# Side-chain replacements in a nanobody against Sll0783

The target is the Sll0783 protein.

Target sequence: MTSAELSDVEKKSLEEIPHPSLPEGSSIYGGTKVFPDLQAEDGETYFTLVHGIAHESSVSFVAVLQATRALRKGFESAMYFYGPGSLNCLATRGFPTTGTSAFPGEHNINDQLKTFIGEGGKVYCCRFGLSLHGAREEDLIEGVIPTHPLDVQDALIYYARKGAIINSTYQL

Starting nanobody, numbered sequentially along the chain: QVQLVESGGALVQPGGSLRLSCAASGFTSPIKAVRWYRQAPGKEREWVAGMNFEVDITSYEDSVKGRFTISRDDARNTVYLQMNSLKPEDTAVYYCNVRSDRQYWGQGTQVTVSS

Predicted complex (target, then binder):
């Protein structure tokens, strides 16, 4: 099961369940896309910068969903968690569950990050953000790369120079 | 030219074991990750297991954890999926996927678990 992305079967199942606040045929996972199904070209990179805290579940888990979808579209995909967003990377903290099985929110963001890393994604996490919140690099999900406080700017420059798609969230 | 060829799919009884192989050739860029996906009839392809070589992590989808093991033989340039304690729910076409400069897919190998 893909942790961050709905299957065709899941999308079809949602179409069969009436949504109480939407007109017939307007399911949020209806069969009609507005944009064509685009895939990465060779060497394309997707870089996601996450400031949002784990307790604000929609910002952080959508960011992981988008970064994972980029992997499956063929992008090299990396995520960088900084500030309060650093807490998303902790192995022992858990994350809120939202939605039903048809939304990624029934899976906590920790499981989504593990899937992202397992699918070949890279996750960076700022050590300064961890320290400010009383956390340590020993508390990180296995495979998360702890970074120096000055690395976030250099990472952004690096990915921008590679021509990466930059996806950034900011939450306070 | 990059090629991925899966093999080892078979019909097996519940509780049985099977080892899938994925022979990789033609890569000119470093391999960054290897993954196994599966697709049951009428269902979307789902991730099963992966090895991320950039951070040295191996991971598994929850329903296969403890039963499946992904591994690599660098000398033979081959990726394996050892599947133990097989269940009818594991019936699917299994696909090998490799990421280097981009991602590459194999043709798939059929695994059928039936009593």
């Amino acid at each position: 099961m893909t942790s961050a992305e709905l299957s065709d079967v899941e999308k079809k199942s949602l179409e069969e369940i009436p949504h109480p606040s939407l007109p017939e045929g307007s399911s949020i996972y209806g069969g009609t896309k507005v944009f064509p199904d685009l895939q990465a070209e060779d060497g394309e990179t997707y870089f996601t910068l996450v400031h949002g805290i784990a307790h604000e579940s929609s910002v952080s888990f959508v960011a992981v969903l988008q970064a994972t979808r980029a992997l499956r579209k063929g992008f090299e995909s990396a995520m960088y968690f900084y500030g309060p967003g650093s807490l998303n990377c902790l192995a022992t903290r858990g994350f809120p569950t939202t939605g039903t099985s048809a939304f990624p929110g029934e899976h906590n963001i920790n499981d989504q990050l593990k899937t992202f890393i397992g699918e070949g994604g890279k996750v960076y996490c700022c050590r300064f953000g961890l320290s400010l919140h009383g956390a340590r690099e020993e508390d990180l999900i296995e495979g998360v790369i702890p970074t120096h406080p000055l690395d976030v700017q250099d990472a952004l420059i690096y990915y921008a120079r590679k021509g990466a798609i930059i996806n950034s969230t900011y939450q306070l | 030219q990059v090629q991925l060829v899966e093999s080892g799919g078979a019909l097996v009884q519940p509780g049985g074991s099977l080892r899938l192989s994925c022979a990789a050739s033609g890569f000119t860029s470093p391999i960054k990750a290897v993954r196994w996906y599966r697709q049951a009839p009428g269902k979307e392809r789902e991730w099963v297991a992966g090895m991320n070589f950039e951070v040295d992590i191996t991971s598994y989808e929850d329903s296969v954890k403890g039963r499946f093991t992904i591994s690599r033989d660098d000398a033979r340039n081959t990726v394996y999926l050892q599947m133990n304690s097989l269940k009818p729910e594991d019936t699917a076409v299994y696909y090998c996927n490799v990421r280097s400069d981009r991602q590459y897919w194999g043709q798939g190998t059929q695994v059928t678990v039936s009593s």

All structures and outcomes here are computed predictions, and none has been tested in the laboratory.

## Trial 1: Met51 and Gln103

Introducing valine in place of Met51 and histidine in place of Gln103 lowers the binder's predicted affinity. In the starting design, Met51 in CDR2 only grazes target Gly118, while Gln103 in CDR3 hydrogen-bonds to the backbone of target Arg72 and rests against Gly74. The variant cannot be placed reliably on the target, and neither replacement can be singled out. The starting sequence remains the working design.

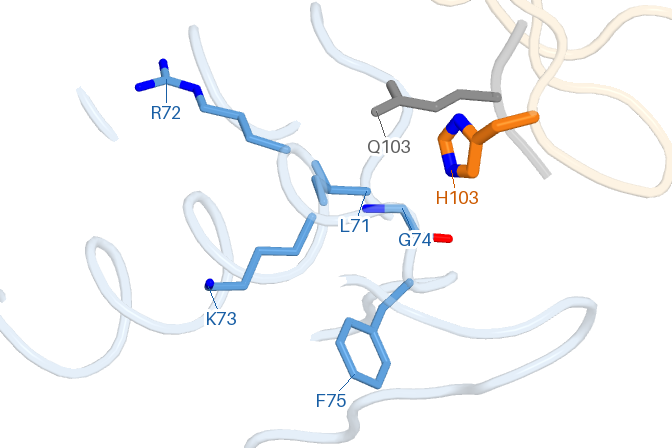
Histidine (orange) in place of binder Gln103 (gray), with target residues Leu71 to Phe75 in blue. These views use one predicted model apiece and draw its polar contacts as dashes; the description keeps to bonds found in a majority of the models.

## Trial 2: Ala33 and Gly50

This variant has glycine in place of Ala33 and phenylalanine in place of Gly50, and it is predicted to destabilize binding. Ala33 in CDR1 lightly touches target Glu119 and Gly120, and Gly50 in CDR2 just reaches target Gly118. A phenyl ring may be too large here, but the variant has no dependable pose to confirm it. Both replacements are dropped.

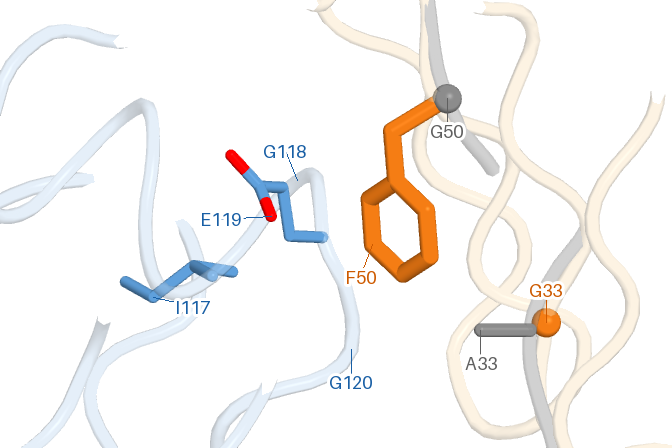
Phenylalanine in place of Gly50 and glycine in place of Ala33, laid onto the earlier design's pose beside target Ile117 to Gly120.

## Trial 3: Ala33

Glutamate in place of Ala33 is expected to make a worse binder. It puts a longer, negatively charged side chain where a methyl group brushes target Glu119 and Gly120. Repulsion from Glu119 or crowding is plausible, although the new contacts are uncertain. Ala33 stays.

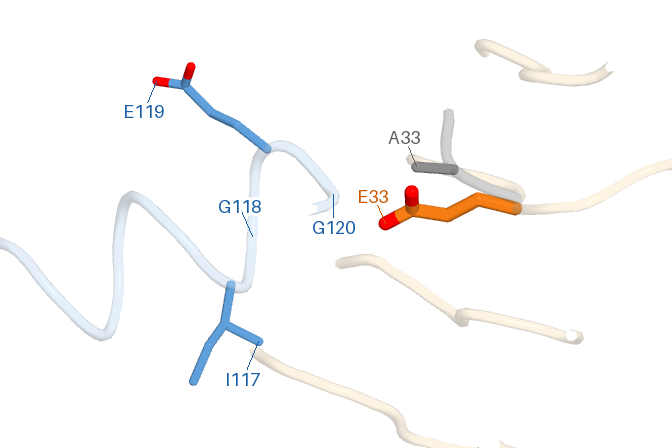
Glutamate in place of Ala33, near target Ile117 to Gly120.

## Trial 4: Ser59

Relative to the working design, glutamine in place of Ser59 improves predicted binding. The short CDR2 serine hardly reaches target Lys114 and Gly118, whereas glutamine lies against Lys114. Its extra length probably turns a marginal contact into a useful one. Gln59 joins the working design.

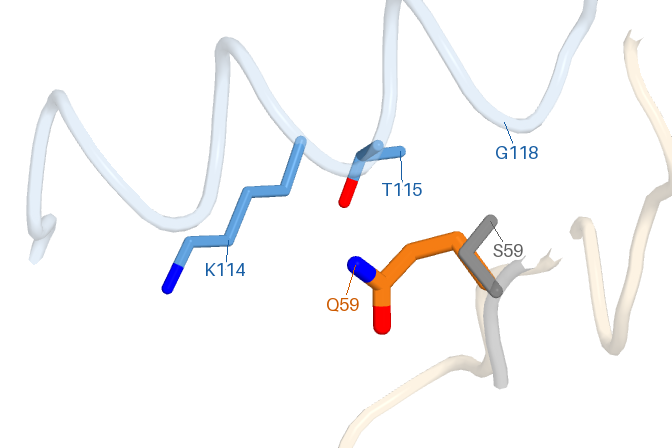
Glutamine in place of Ser59, with target Lys114, Thr115 and Gly118.

## Trial 5: Glu54 and Gln103

Tryptophan in place of Glu54, with leucine in place of Gln103, is computed to be strongly unfavorable. In the working design, Glu54 in CDR2 forms a salt bridge with target Lys122, and Gln103 sits against target Gly74. Both polar side chains become hydrophobic, and tryptophan cannot supply the charge pairing. No reliable pose emerges, and this trial cannot apportion the loss. Neither replacement is kept.

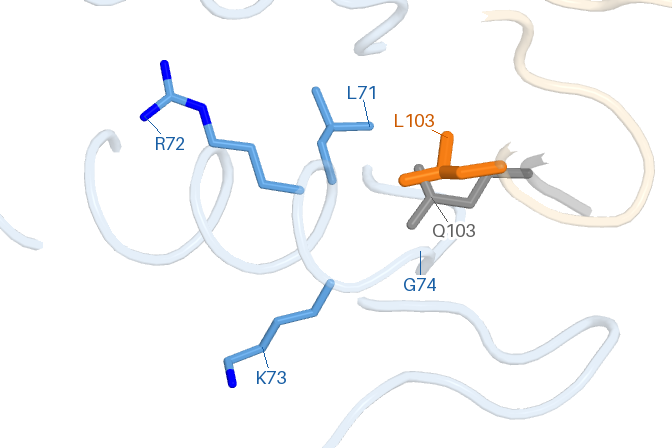
Leucine in place of Gln103, beside target Leu71 to Gly74.

## Trial 6: Ile57

With tyrosine in place of Ile57, modelled affinity improves over the working design. The CDR2 isoleucine contacts target Ile117, Glu142 and Gly143. Tyrosine keeps Ile117 and Glu142, gives up Gly143, and adds Lys114 and Gly118 on the target helix. The broad ring probably helps by covering more of that helix. Tyr57 is carried forward.

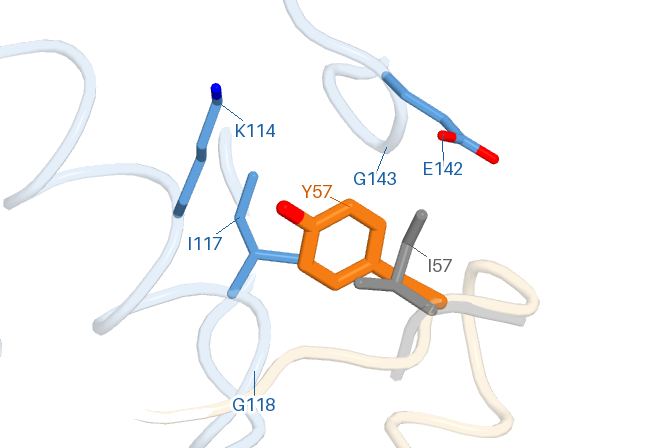
Tyrosine in place of Ile57, with target Lys114, Ile117, Gly118, Glu142 and Gly143.

## Trial 7: Tyr57 and Arg102

Introducing phenylalanine in place of Tyr57 and tyrosine in place of Arg102 lowers predicted affinity. Phenylalanine meets the same target residues as Tyr57. In CDR3, however, the salt bridge from Arg102 to target Asp42 gives way to a faint contact. Losing that charge pair is the likelier cause, though the missing hydroxyl at position 57 may also matter. The working design is unchanged.

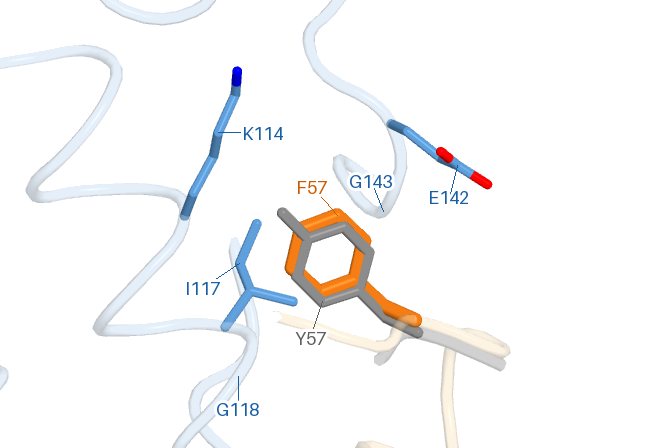
Phenylalanine in place of Tyr57, with target Lys114, Ile117, Gly118, Glu142 and Gly143.

## Trial 8: Asn52

The replacement here is serine in place of Asn52, and it is predicted to destabilize binding severely. Asn52 in CDR2 hydrogen-bonds to the backbone of target Ile117 and Gly121 and fits against Gly120. Such bonds demand precise distances and angles, so serine, though polar, may be too short to make them. The variant's placement is uncertain, and Asn52 is retained.

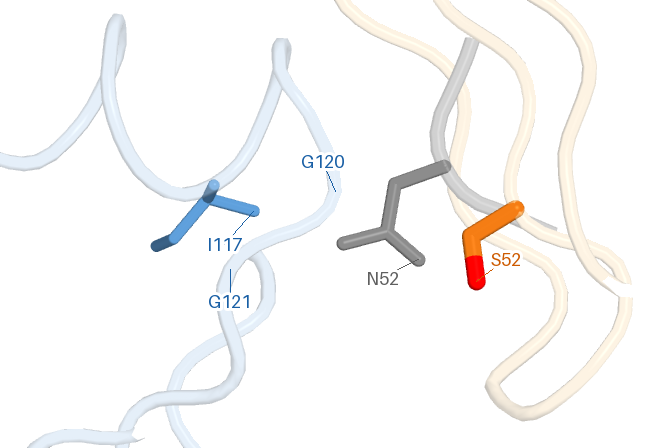
Serine in place of Asn52, near target Ile117, Gly120 and Gly121.

## Trial 9: Glu54 and Gln103

Leucine in place of Glu54, with glycine in place of Gln103, is expected to make a much worse binder. Glu54 both leans on target Lys122 and pairs with its charge, which leucine cannot do. Glycine removes the side chain that meets target Gly74. Either loss could matter, and there is no trustworthy pose to help separate them. Both replacements are discarded.

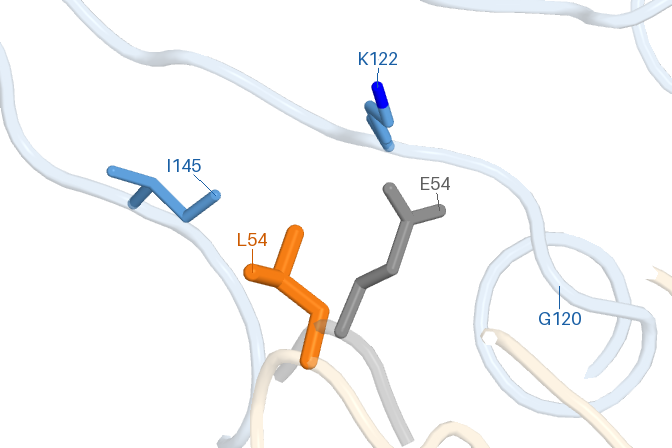
Leucine in place of Glu54, with target Gly120, Lys122 and Ile145.

## Trial 10: Gln103

On its own, leucine in place of Gln103 greatly reduces predicted binding relative to the working design. Glutamine lies against target Gly74, while the leucine variant has no well-defined placement. The two side chains are similar in size, which suggests that the amide's polarity or shape matters beside the target backbone. This replacement might explain trial 5 without any effect from position 54. Gln103 stays.

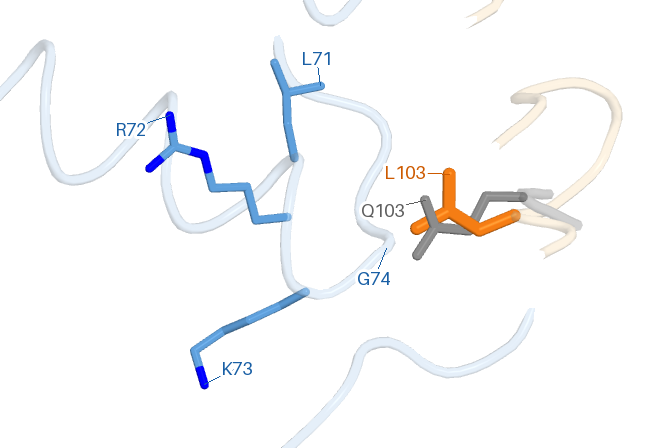
Leucine in place of Gln103, with target Leu71, Arg72, Lys73 and Gly74.

## Trial 11: Gln59

Alanine in place of Gln59 is computed to be unfavorable. Glutamine's contact with target Lys114 shrinks to a light touch on Lys114 and Gly118, much as with the original serine. This supports the inference that position 59 needs reach. The working design keeps Gln59.

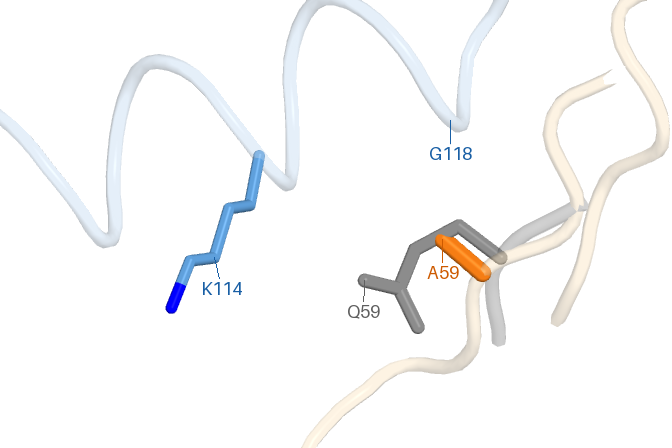
Alanine in place of Gln59, near target Lys114 and Gly118.

## Trial 12: Arg35

With tryptophan in place of Arg35, modelled affinity declines sharply from the working design. Arg35 in CDR1 lies against target Glu119 and hydrogen-bonds to its backbone. Tryptophan keeps the contact but loses the bond.

Other binder residues respond too. Asn52 shifts its packing from target Gly120 to Ile117, and Tyr57 gains a hydrogen bond to the backbone of target Lys114. Arg99 switches a backbone hydrogen bond from target Gly74 to Leu71, and binder Gln103 loses its contact with Gly74. The bulky ring may be unsettling the fit across the interface. Arg35 is retained.

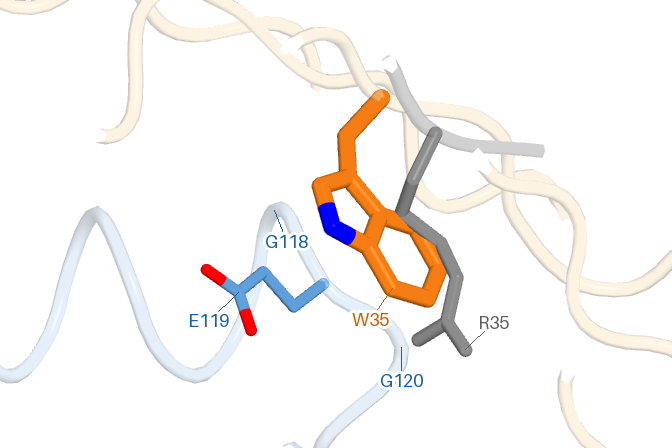
Tryptophan in place of Arg35, beside target Gly118, Glu119 and Gly120.

## Trial 13: Gln103

Introducing tyrosine in place of Gln103 greatly lowers predicted affinity. The flexible amide next to target Gly74 becomes a large ring, and the variant cannot be positioned with any certainty. Every variant lacking this glutamine has fared worse, which suggests that the site suits its particular shape and polarity. The replacement is dropped.

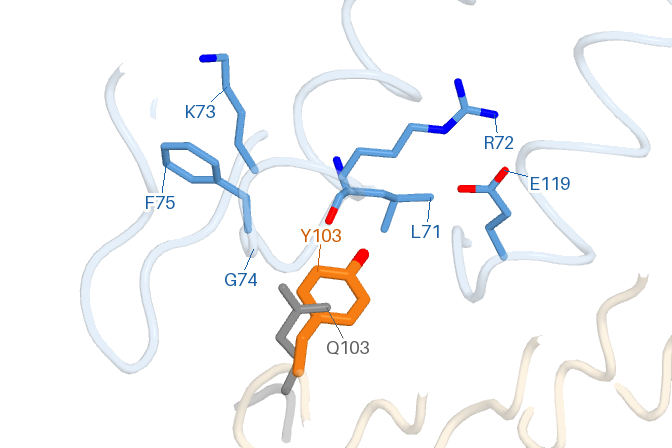
Tyrosine in place of Gln103, with target Leu71 to Phe75 and Glu119.

## Trial 14: Gly50

This variant carries isoleucine in place of Gly50, and it is predicted to be strongly destabilizing for binding. Glycine's slight contact with target Gly118 does not explain so large an effect, and the new contacts are unresolved. Together with the phenylalanine variant in trial 2, the result suggests that there is little room for a side chain here. Gly50 stays.

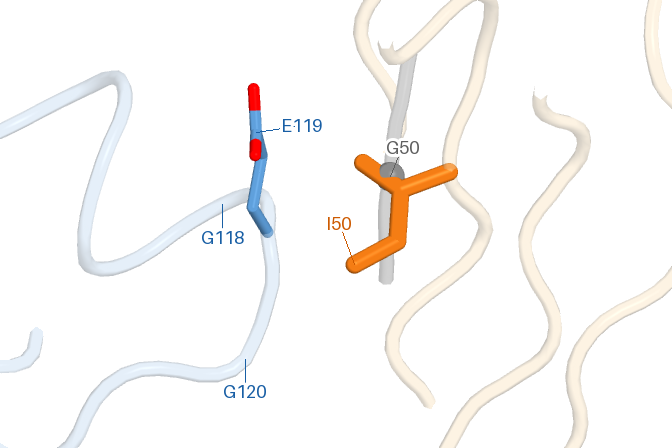
Isoleucine in place of Gly50, near target Gly118, Glu119 and Gly120.

## Trial 15: Arg35 and Tyr57

Glycine in place of Arg35, with lysine in place of Tyr57, improves predicted binding relative to the working design. Gly35 gives up arginine's hold on target Glu119 and makes no lasting contact. Lys57 leaves the target helix, lies against Glu142 and Gly143, and forms a salt bridge with Glu142. Meanwhile, binder Gln59 adds a contact with target Gly118, and binder Arg99 settles against target Leu71, trading a backbone hydrogen bond to Gly74 for one to Leu71.

The gain may come from the new charge pair, from space freed at position 35, or from both. Gly35 and Lys57 enter the working design together.

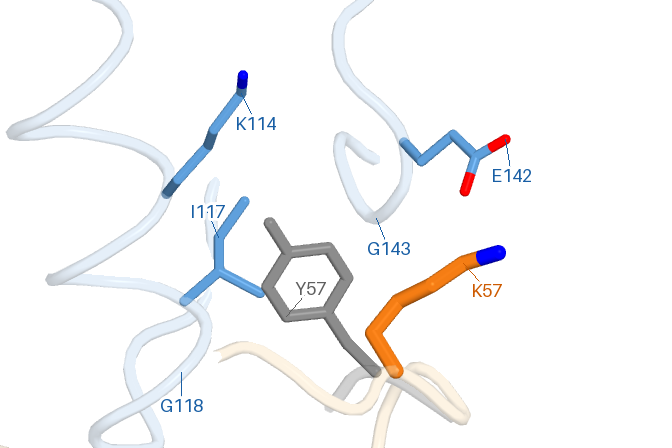
Lysine in place of Tyr57, with target Lys114, Ile117, Gly118, Glu142 and Gly143.

## Trial 16: Val55

Leucine in place of Val55 is computed to be highly unfavorable. Valine in CDR2 nestles against target Gly143 and Ile145. Leucine keeps only Ile145, and the binder's neighboring Glu54 stops packing against target Lys122. The longer, differently branched side chain probably disturbs a close fit, even though it is also hydrophobic. Val55 is retained.

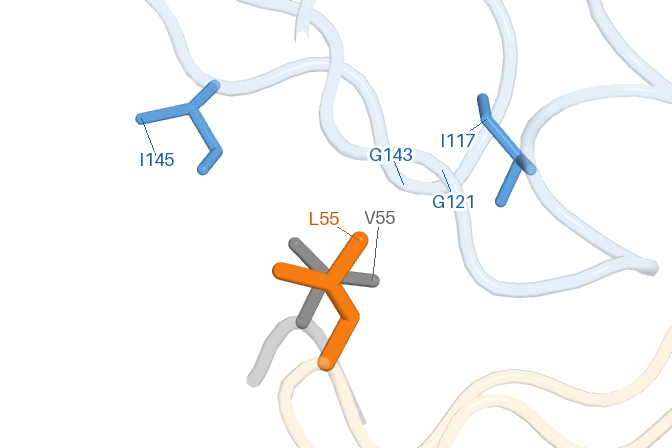
Leucine in place of Val55, with target Ile117, Gly121, Gly143 and Ile145.

## Trial 17: Lys57 and Gln59

With tyrosine in place of Lys57 and glutamate in place of Gln59, modelled affinity improves over the working design. Tyrosine gives up the salt bridge and the Gly143 contact, but again covers target Lys114, Ile117, Gly118 and Glu142. Glu59 stays against target Lys114 and loses Gly118, while binder Glu54 loses its packing against target Lys122.

A negative charge may suit the vicinity of Lys114, although no salt bridge appears there, and the ring's wider coverage may also help. Neither replacement can be credited alone, and both are kept.

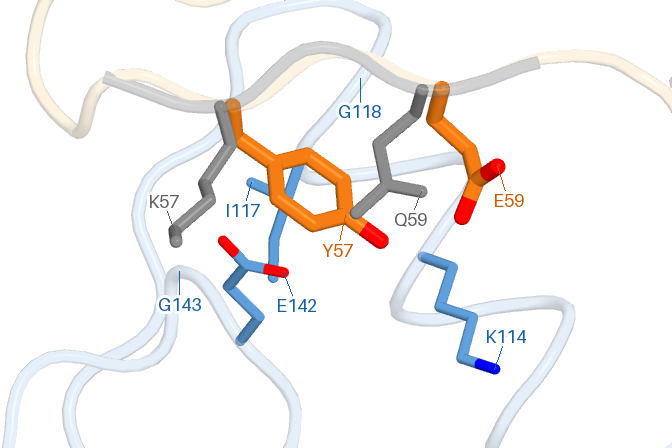
Tyrosine in place of Lys57 and glutamate in place of Gln59, with target Lys114, Ile117, Gly118, Glu142 and Gly143.

## The final design

The best design overall comes from trial 17 and is predicted to bind far better than the starting nanobody, with a confidently modelled interface. It has glycine in place of Arg35, tyrosine in place of Ile57 and glutamate in place of Ser59.

Final sequence: QVQLVESGGALVQPGGSLRLSCAASGFTSPIKAVGWYRQAPGKEREWVAGMNFEVDYTEYEDSVKGRFTISRDDARNTVYLQMNSLKPEDTAVYYCNVRSDRQYWGQGTQVTVSS

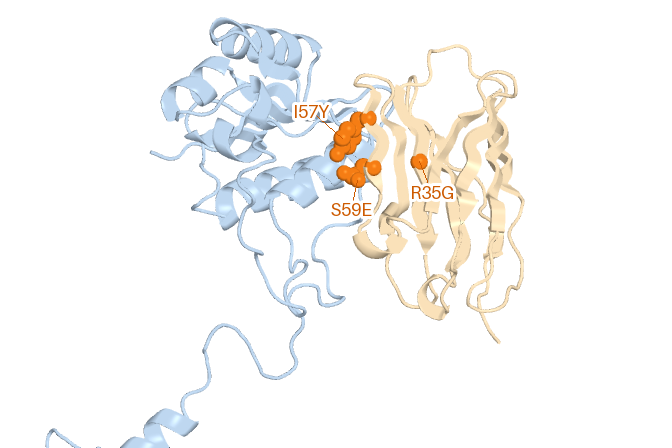
The whole final complex, with the target in pale blue, the binder in pale orange and the side chains that differ from the start as orange spheres.

## What this target wants from a binder

The predictions favor polar side chains that meet the target's backbone. In the final complex, binder Asn52 hydrogen-bonds to target Ile117 and Gly121, and binder Gln103 to target Arg72, and every single replacement tried at either position is very costly. Binder Arg99 bonds to the backbone of target Leu71 and Glu119, while framework residues Tyr37 and Trp47 engage the target helix around Glu119, though no trial varies these residues.

In CDR2, the predictions favor a compact valine at 55, a tyrosine at 57 spanning the target helix and Glu142, and a side chain at 59 long enough to reach target Lys114. Binder Arg102 appears worth keeping opposite target Asp42. The case for binder Glu54 is weaker, since it is only ever replaced together with Gln103. Position 35 can do without a side chain, although glycine's own contribution is not isolated.

The predictions argue against bulk at binder position 50, tryptophan at 35, glutamate at 33, short side chains at 52 and 59, and even the modest step from valine to leucine at 55.